# Design review: a minibinder for Acinetobacter phage tail protein E

The target is phage tail protein E from Acinetobacter, and the sequence used here may represent a single domain of it.

Target sequence: MTSAKQDQTQTSTPEQPVQTPVDPNVRIVELENPIIRGSDSITQITLRKPNVGTLRNLSLQDVLKWNVEATNTVLTRISYPTLSIADLNGMDIADYTSLAVELTNFLVSAKAKSQVV

The binding site is mostly helical, with loops at its edges. The binder is a 73-residue miniprotein that lays two helices against it.

Starting binder sequence: NSKMSLIEMLKLSLKGFKEFIGMFERMYKEAGKDKKRKKFIRKAKKKAKKFQKKFKKLLKEAEEAEAAAERNN

Modelled complex:
């Protein structure tokens, strides 16, 4: 009488965690016109979710209305590689629009998260 | 009800997009014979319109979510 049948161990090597940031708190914007900094060519800007410190000395309404000065200030604080005001002022309007829209998406998503008051 | 709600934030952003799209249309007419400038303006307008549609969808979804929360089911 033998019924000791155990299908055990499916041995599979655990995959290392993916090191790339696939994170809802990060958004990647491809530039149509790369920013040239000496030997560097910046083709992608990563934006991270802003927090309260990111909005320091700024009006949320100004950012939502796309006031250029307020919007540029936030973009310098959340961009990687870090954008300067000069980079933003020289940027083609199509690329600038892409950055500003993603910033607005972050602010709207943050509000939706705090819907219970 | 004076606090800025998600719906009010979306409406404010959509007003900004409407002004930007109008600006792109004027810039396109003023570019005249500059083919490269017209191409960039057309790309910018297309991006702005795409995100305008996205935000209009988000607005509808936010209004539905608010209505569903009110039903308290």

One part of the target site runs from Leu60 to Trp66. Another follows the helical stretch from Ile93 to Ala112, where nonpolar Ile93, Val101 and Val108 lie among polar Thr97, Asn105 and Lys111. The target's Glu32, Asn33 and Asp92 form a polar, acidic rim.

All structures and outcomes here come from computation, and none from measurement. Each candidate makes one replacement in the working design, meaning the best binder so far, and is compared with it.

## Helical faces opposite the target's Ile93, Val101 and Asn105

The first candidate changes the binder's Phe51 to His. This helix 2 residue rests against the target's Val101. The short version for this replacement: likely no change in predicted binding, so the starting sequence remains the working design.

His51 still meets Val101, while the binder's Met23 and Phe40 pick up contacts with the target's Ile93 and Asp92, respectively. A smaller, more polar ring appears sufficient to cover the valine.

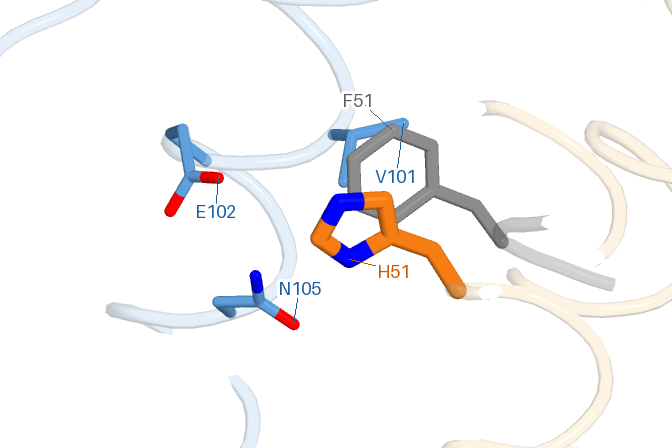
Phe51 to His beside the target's Val101, Glu102 and Asn105, with the old side chain in gray, the new one in orange and target residues in blue. Each close-up shows one of several predicted models, with close polar atoms joined by dashes; some don't hold up in repeat predictions, and the text doesn't count them.

On helix 1, Phe24 to Tyr adds a hydroxyl to a binder ring that lies against the target's Ile93. With the tyrosine present, the binder's hold is predicted to stay about the same, and the replacement is not kept.

Tyr24 forms a hydrogen bond with the target's Thr97 but gives up the packing against Ile93. The polar gain may simply offset the nonpolar loss.

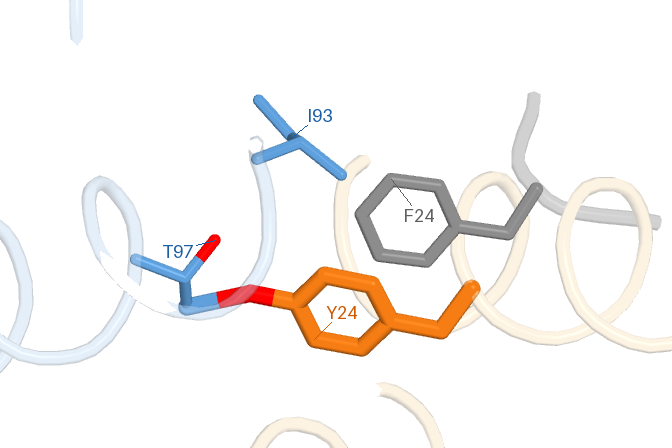
Phe24 to Tyr, shown with the target's Ile93 and Thr97.

Lys54 to Glu reverses a charge on the binder's helix 2, where the lysine only grazes the target's Asn105. As long as this is the only replacement, the binder is expected to track the working design closely. Lys54 stays.

Glu54 has no lasting contact with the target, although the binder's Met9 now reaches the target's Val108, and its Phe20 reaches the target's Tyr96. Position 54 is probably exposed enough to solvent to accept either charge.

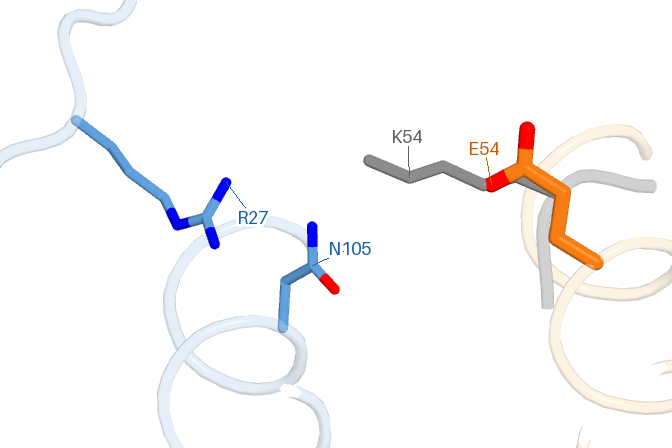
Lys54 to Glu, shown with the target's Arg27 and Asn105.

## The binder's N-terminal region

The binder's Leu12, on helix 1, sits against the target's Leu64 and Lys65, and the next candidate changes Leu12 to Lys. In short, the prediction is worse binding, and the leucine is retained.

The model cannot place this candidate reliably, so its contacts are unknown. A plausible explanation is that lysine removes a branched nonpolar partner for Leu64 while bringing a positive charge next to Lys65.

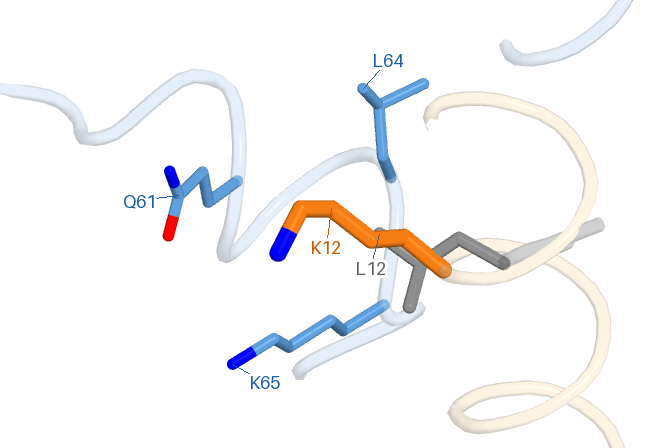
Leu12 to Lys, shown with the target's Gln61, Leu64 and Lys65.

Ser5 to Tyr puts a large ring in the binder loop leading into helix 1, where serine makes only glancing contact with the target's Lys111. Provided the tyrosine is there, the binder's hold is expected to loosen, so the candidate is set aside.

Again, no dependable bound arrangement emerges. In the working design, the neighboring Met4 makes a backbone hydrogen bond to the target's Lys111, and a bulky residue at position 5 could disturb that local geometry.

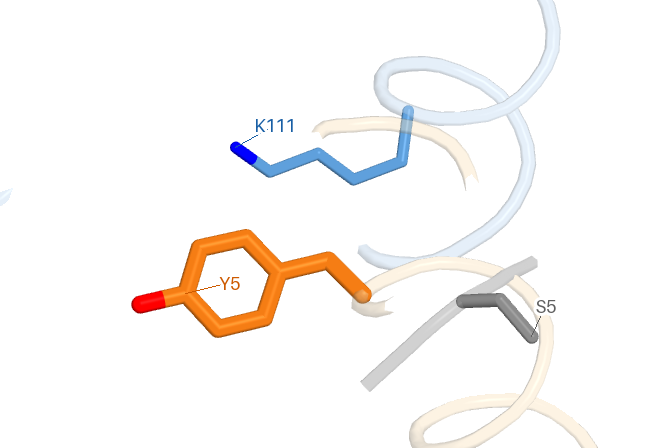
Ser5 to Tyr, shown with the target's Lys111.

Ser5 to Val places a much smaller nonpolar group at the same binder position, on the fringe of the target's Lys111. With valine included, the binder is predicted to underperform the working design, which keeps Ser5.

This complex is also too uncertain to interpret. Since both valine and tyrosine fare worse, ring bulk alone is an unlikely explanation. Serine often caps the start of a helix by hydrogen bonding to the backbone, and both replacements may remove such a role.

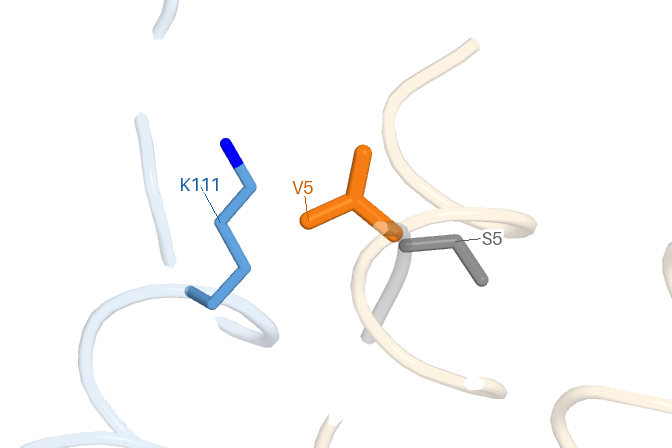
Ser5 to Val, shown with the target's Lys111.

## Along the face of helix 1

Phe24 to Leu exchanges the binder's aromatic ring at the target's Ile93 for a smaller, branched side chain. The short version here: predicted binding is far better, and this candidate becomes the working design.

Leu24 keeps the contact with Ile93, and the binder's Phe40 now lies against the target's Asp92. These modest differences do not explain so large a gain, particularly as the Phe40 contact also appears with Phe51 to His. Leucine may fit this space more comfortably than either phenylalanine or tyrosine, letting the helices settle against the target.

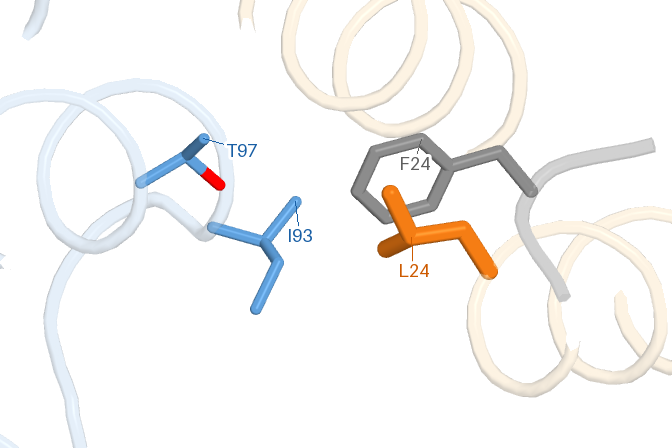
Phe24 to Leu, shown with the target's Ile93 and Thr97.

At the start of helix 1, Leu6 to Tyr enlarges a binder residue that touches the target's Lys111 and Ala112. With this replacement present, the computed hold on the target is essentially unchanged, and Leu6 remains.

Tyr6 preserves those contacts and extends to the target's Val108 and Gln115. The binder's Met9 and Phe51 also gain the target's Val108 and Thr104, respectively. The wider footprint brings no clear benefit, perhaps because a ring at the edge of the site stays partly exposed.

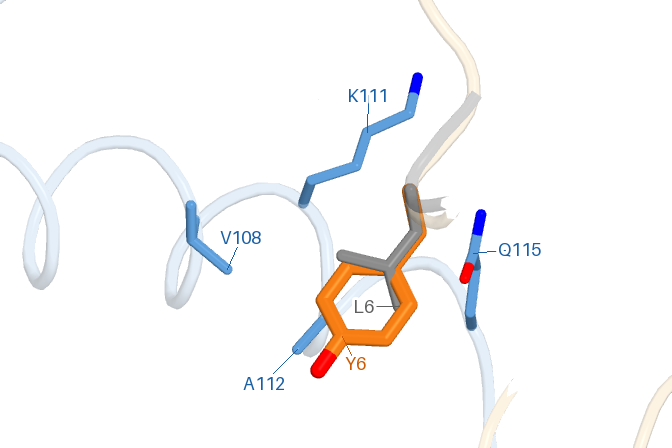
Leu6 to Tyr, shown with the target's Val108, Lys111, Ala112 and Gln115.

In the working design, Phe20 of helix 1 nestles among the target's Trp66, Ile93, Tyr96 and Thr97. The next replacement is Phe20 to Tyr. A binder that includes it is predicted to stay level with the working design, so it is not carried forward.

Tyr20 still lies against Trp66 and Thr97 and adds a hydrogen bond to the latter, but loses Ile93 and Tyr96. As at position 24, the hydroxyl seems to buy a polar interaction at the cost of packing.

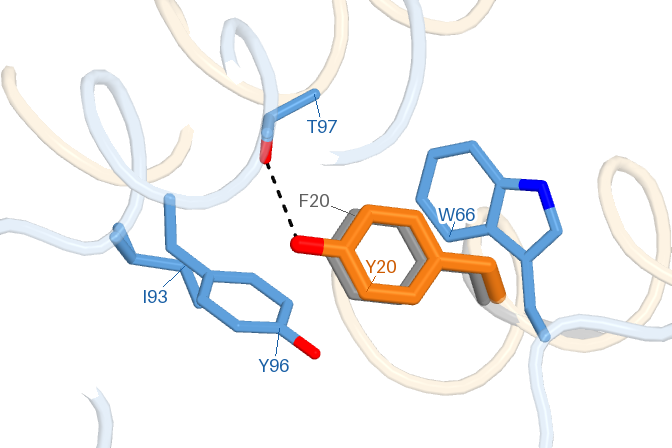
Phe20 to Tyr, shown with the target's Trp66, Ile93, Tyr96 and Thr97.

## The acidic rim and the patch around the target's Leu64

Phe40 to Ser removes a ring from the binder's helix 2, where it leans on the target's loop residues Asn33 and Asp92. In brief, modelled binding is likely better. The working design now carries Ser40 along with Leu24.

Ser40 forms a hydrogen bond with Asp92. A small hydroxyl probably suits this rim because it gives the carboxylate a partner, whereas a phenyl ring hinders its access to water. Elsewhere, the binder's Lys15 comes close to the target's Lys65, a potentially repulsive pairing.

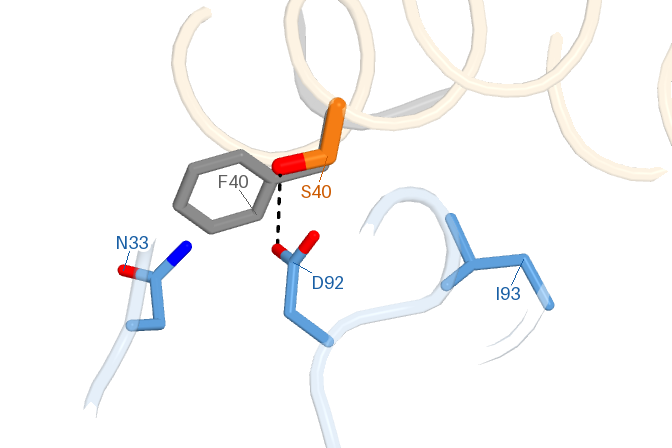
Phe40 to Ser, shown with the target's Asn33, Asp92 and Ile93.

Met9 to Leu alters a binder residue on helix 1 that reaches among the target's Leu64, Leu107 and Lys111. Provided leucine occupies this position, the binder's hold is predicted to weaken, and Met9 is retained.

Leu9 touches Leu64 and Lys111 but no longer Leu107. The binder's Lys15 also moves away from the target's Lys65, without rescuing the result. Methionine's longer, flexible chain probably reaches a nonpolar surface that branched leucine cannot.

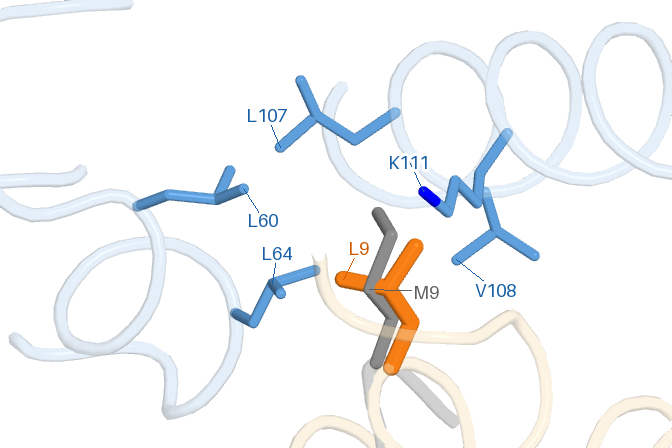
Met9 to Leu, shown with the target's Leu60, Leu64, Leu107, Val108 and Lys111.

One turn along the helix, Ser13 to Ile adds nonpolar bulk where the binder only brushes the target's Leu64, Thr104 and Val108. With isoleucine included, the binder is expected to perform much like the working design, and Ser13 stays.

Ile13 packs against Leu64 and Thr104, and the binder's Met4 also reaches Leu64. However, the binder's Met9 trades the target's Leu107 for Val108, and its Leu6 loses the target's Ala112. Filling this space seems to redistribute packing, with the new contacts perhaps compensating for those lost.

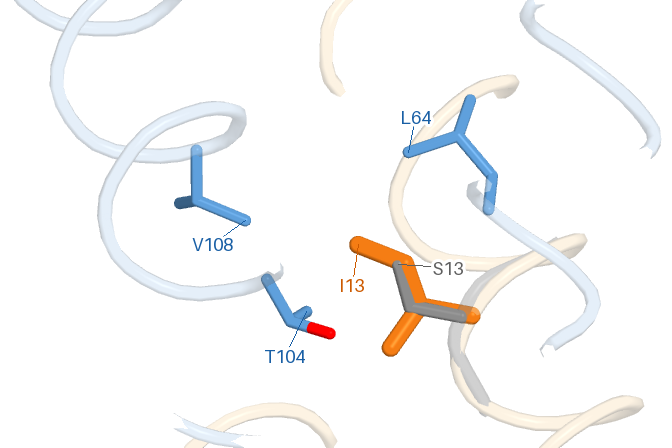
Ser13 to Ile, shown with the target's Leu64, Thr104 and Val108.

## Peripheral positions and the contact at the target's Val101

Lys3 to Asn removes a charge from the binder's N-terminal loop, at a residue with no consistent target partner. The short version for this candidate: likely no change in computed binding, and the working design stands.

Asn3 finds no partner either, which fits the neutral result. The binder's Lys15 separates from the target's Lys65 with no evident benefit, suggesting that their proximity costs little.

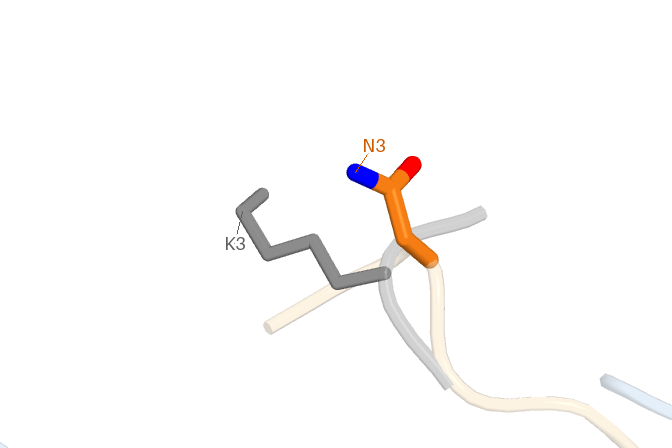
Lys3 to Asn, with no target residue near enough to be drawn.

Phe51 to His now appears in a binder carrying Leu24 and Ser40, where the phenylalanine touches the target's Val101 and Asn105. With histidine in place, the predicted hold remains steady, and the replacement is not adopted.

His51 keeps Val101 but not Asn105, and the binder's Lys15 again parts from the target's Lys65. Similar outcomes in both backgrounds suggest that covering Val101 may be all this ring needs to do.

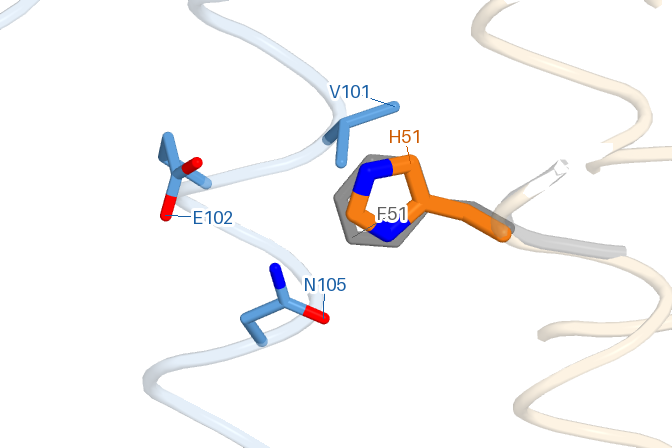
Phe51 to His, shown with the target's Val101, Glu102 and Asn105.

Farther along the binder's helix 1 than Leu24, Met27 to Tyr replaces a side chain that just skims the target's Ile93. A binder carrying this tyrosine is predicted to roughly match the working design, so Met27 stays.

Tyr27 makes no persistent target contact, and the binder's Leu24 loses its packing against Ile93. That this carries no clear penalty hints that the advantage of Leu24 involves more than its direct contact.

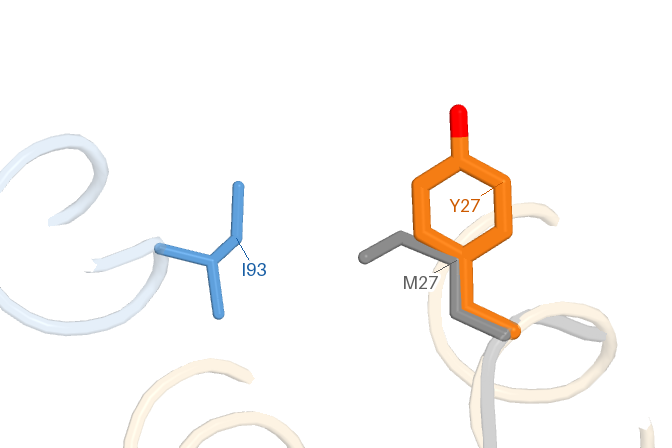
Met27 to Tyr, shown with the target's Ile93.

Phe51 to Tyr adds a hydroxyl to the binder's helix 2 ring over the target's Val101 and Asn105. With that hydroxyl present, the binder is expected to hold on about as well as before, and Phe51 is retained.

Tyr51 keeps both neighbors and forms a hydrogen bond with the target's Glu102. The binder's Leu6 and Ala44 also reach the target's Gln115 and Thr97, respectively. The new hydrogen bond may add little because it competes with water, leaving all three rings about equivalent here.

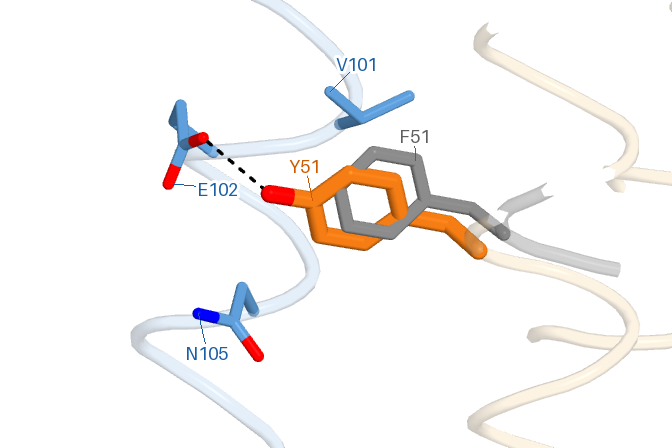
Phe51 to Tyr, shown with the target's Val101, Glu102 and Asn105.

Asn1 to Gly removes the side chain of the binder's first residue, which has no stable contact with the target. Put briefly, predicted binding is likely unchanged, and Asn1 remains.

Gly1 is similarly unengaged, as might be expected of a mobile chain end. The binder's Lys15 moves away from the target's Lys65, once more without apparent effect.

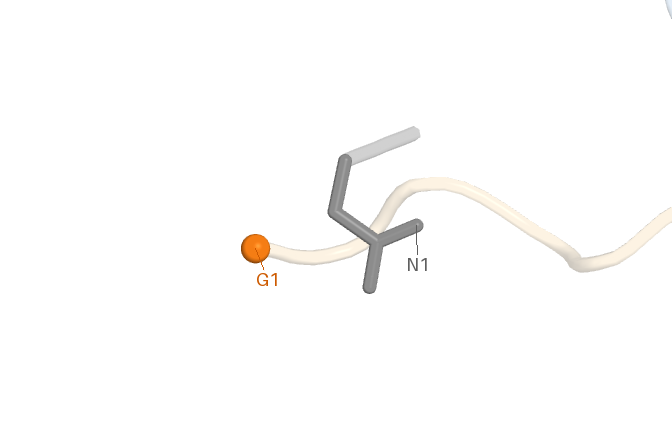
Asn1 to Gly, with the old binder overlaid on the new pose and no target residue near enough to be drawn.

## The interface as a whole

The best design of the series combines Phe24 to Leu with Phe40 to Ser. It is predicted to bind far better than the starting sequence, and its interface is modelled with confidence.

Final binder sequence: NSKMSLIEMLKLSLKGFKEFIGMLERMYKEAGKDKKRKKSIRKAKKKAKKFQKKFKKLLKEAEEAEAAAERNN

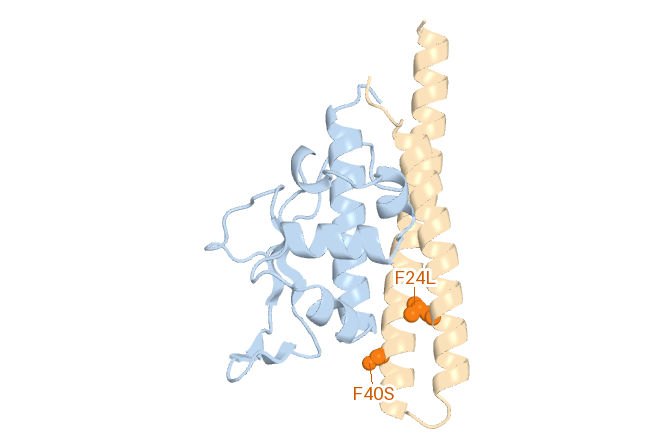
The whole final complex, with the target in pale blue, the binder in pale orange and the replaced side chains, Leu24 and Ser40, as orange spheres.

The predictions favor a closely fitted nonpolar face on the binder's helix 1. That means flexible methionine at position 9 for the target's Leu64 and Leu107, leucine at 12 beside the target's Leu64 and Lys65, and leucine in preference to an aromatic ring at 24, opposite the target's Ile93. The binder's Phe17 and Phe20 cover the target's Trp66, and its Leu10 meets the target's Val108, although positions 10 and 17 are untested.

On helix 2, the predictions favor a small hydrogen-bonding residue at position 40, facing the target's Asp92, and accept Phe, His or Tyr at 51. The binder's Lys43 and Lys47 form salt bridges with the target's Glu32, while its Ala44 and Phe55 supply further packing. None of those four is varied, so their importance rests on the modelled structure alone.

The replacements to avoid, by these predictions, are lysine at binder position 12, leucine at 9, and tyrosine or valine in place of Ser5. Extra bulk at 6, 13 or 27 and added hydroxyls at 20, 24 or 51 bring no clear gain. This target appears to reward side chains that match the local shape and polarity more than those that simply add contacts.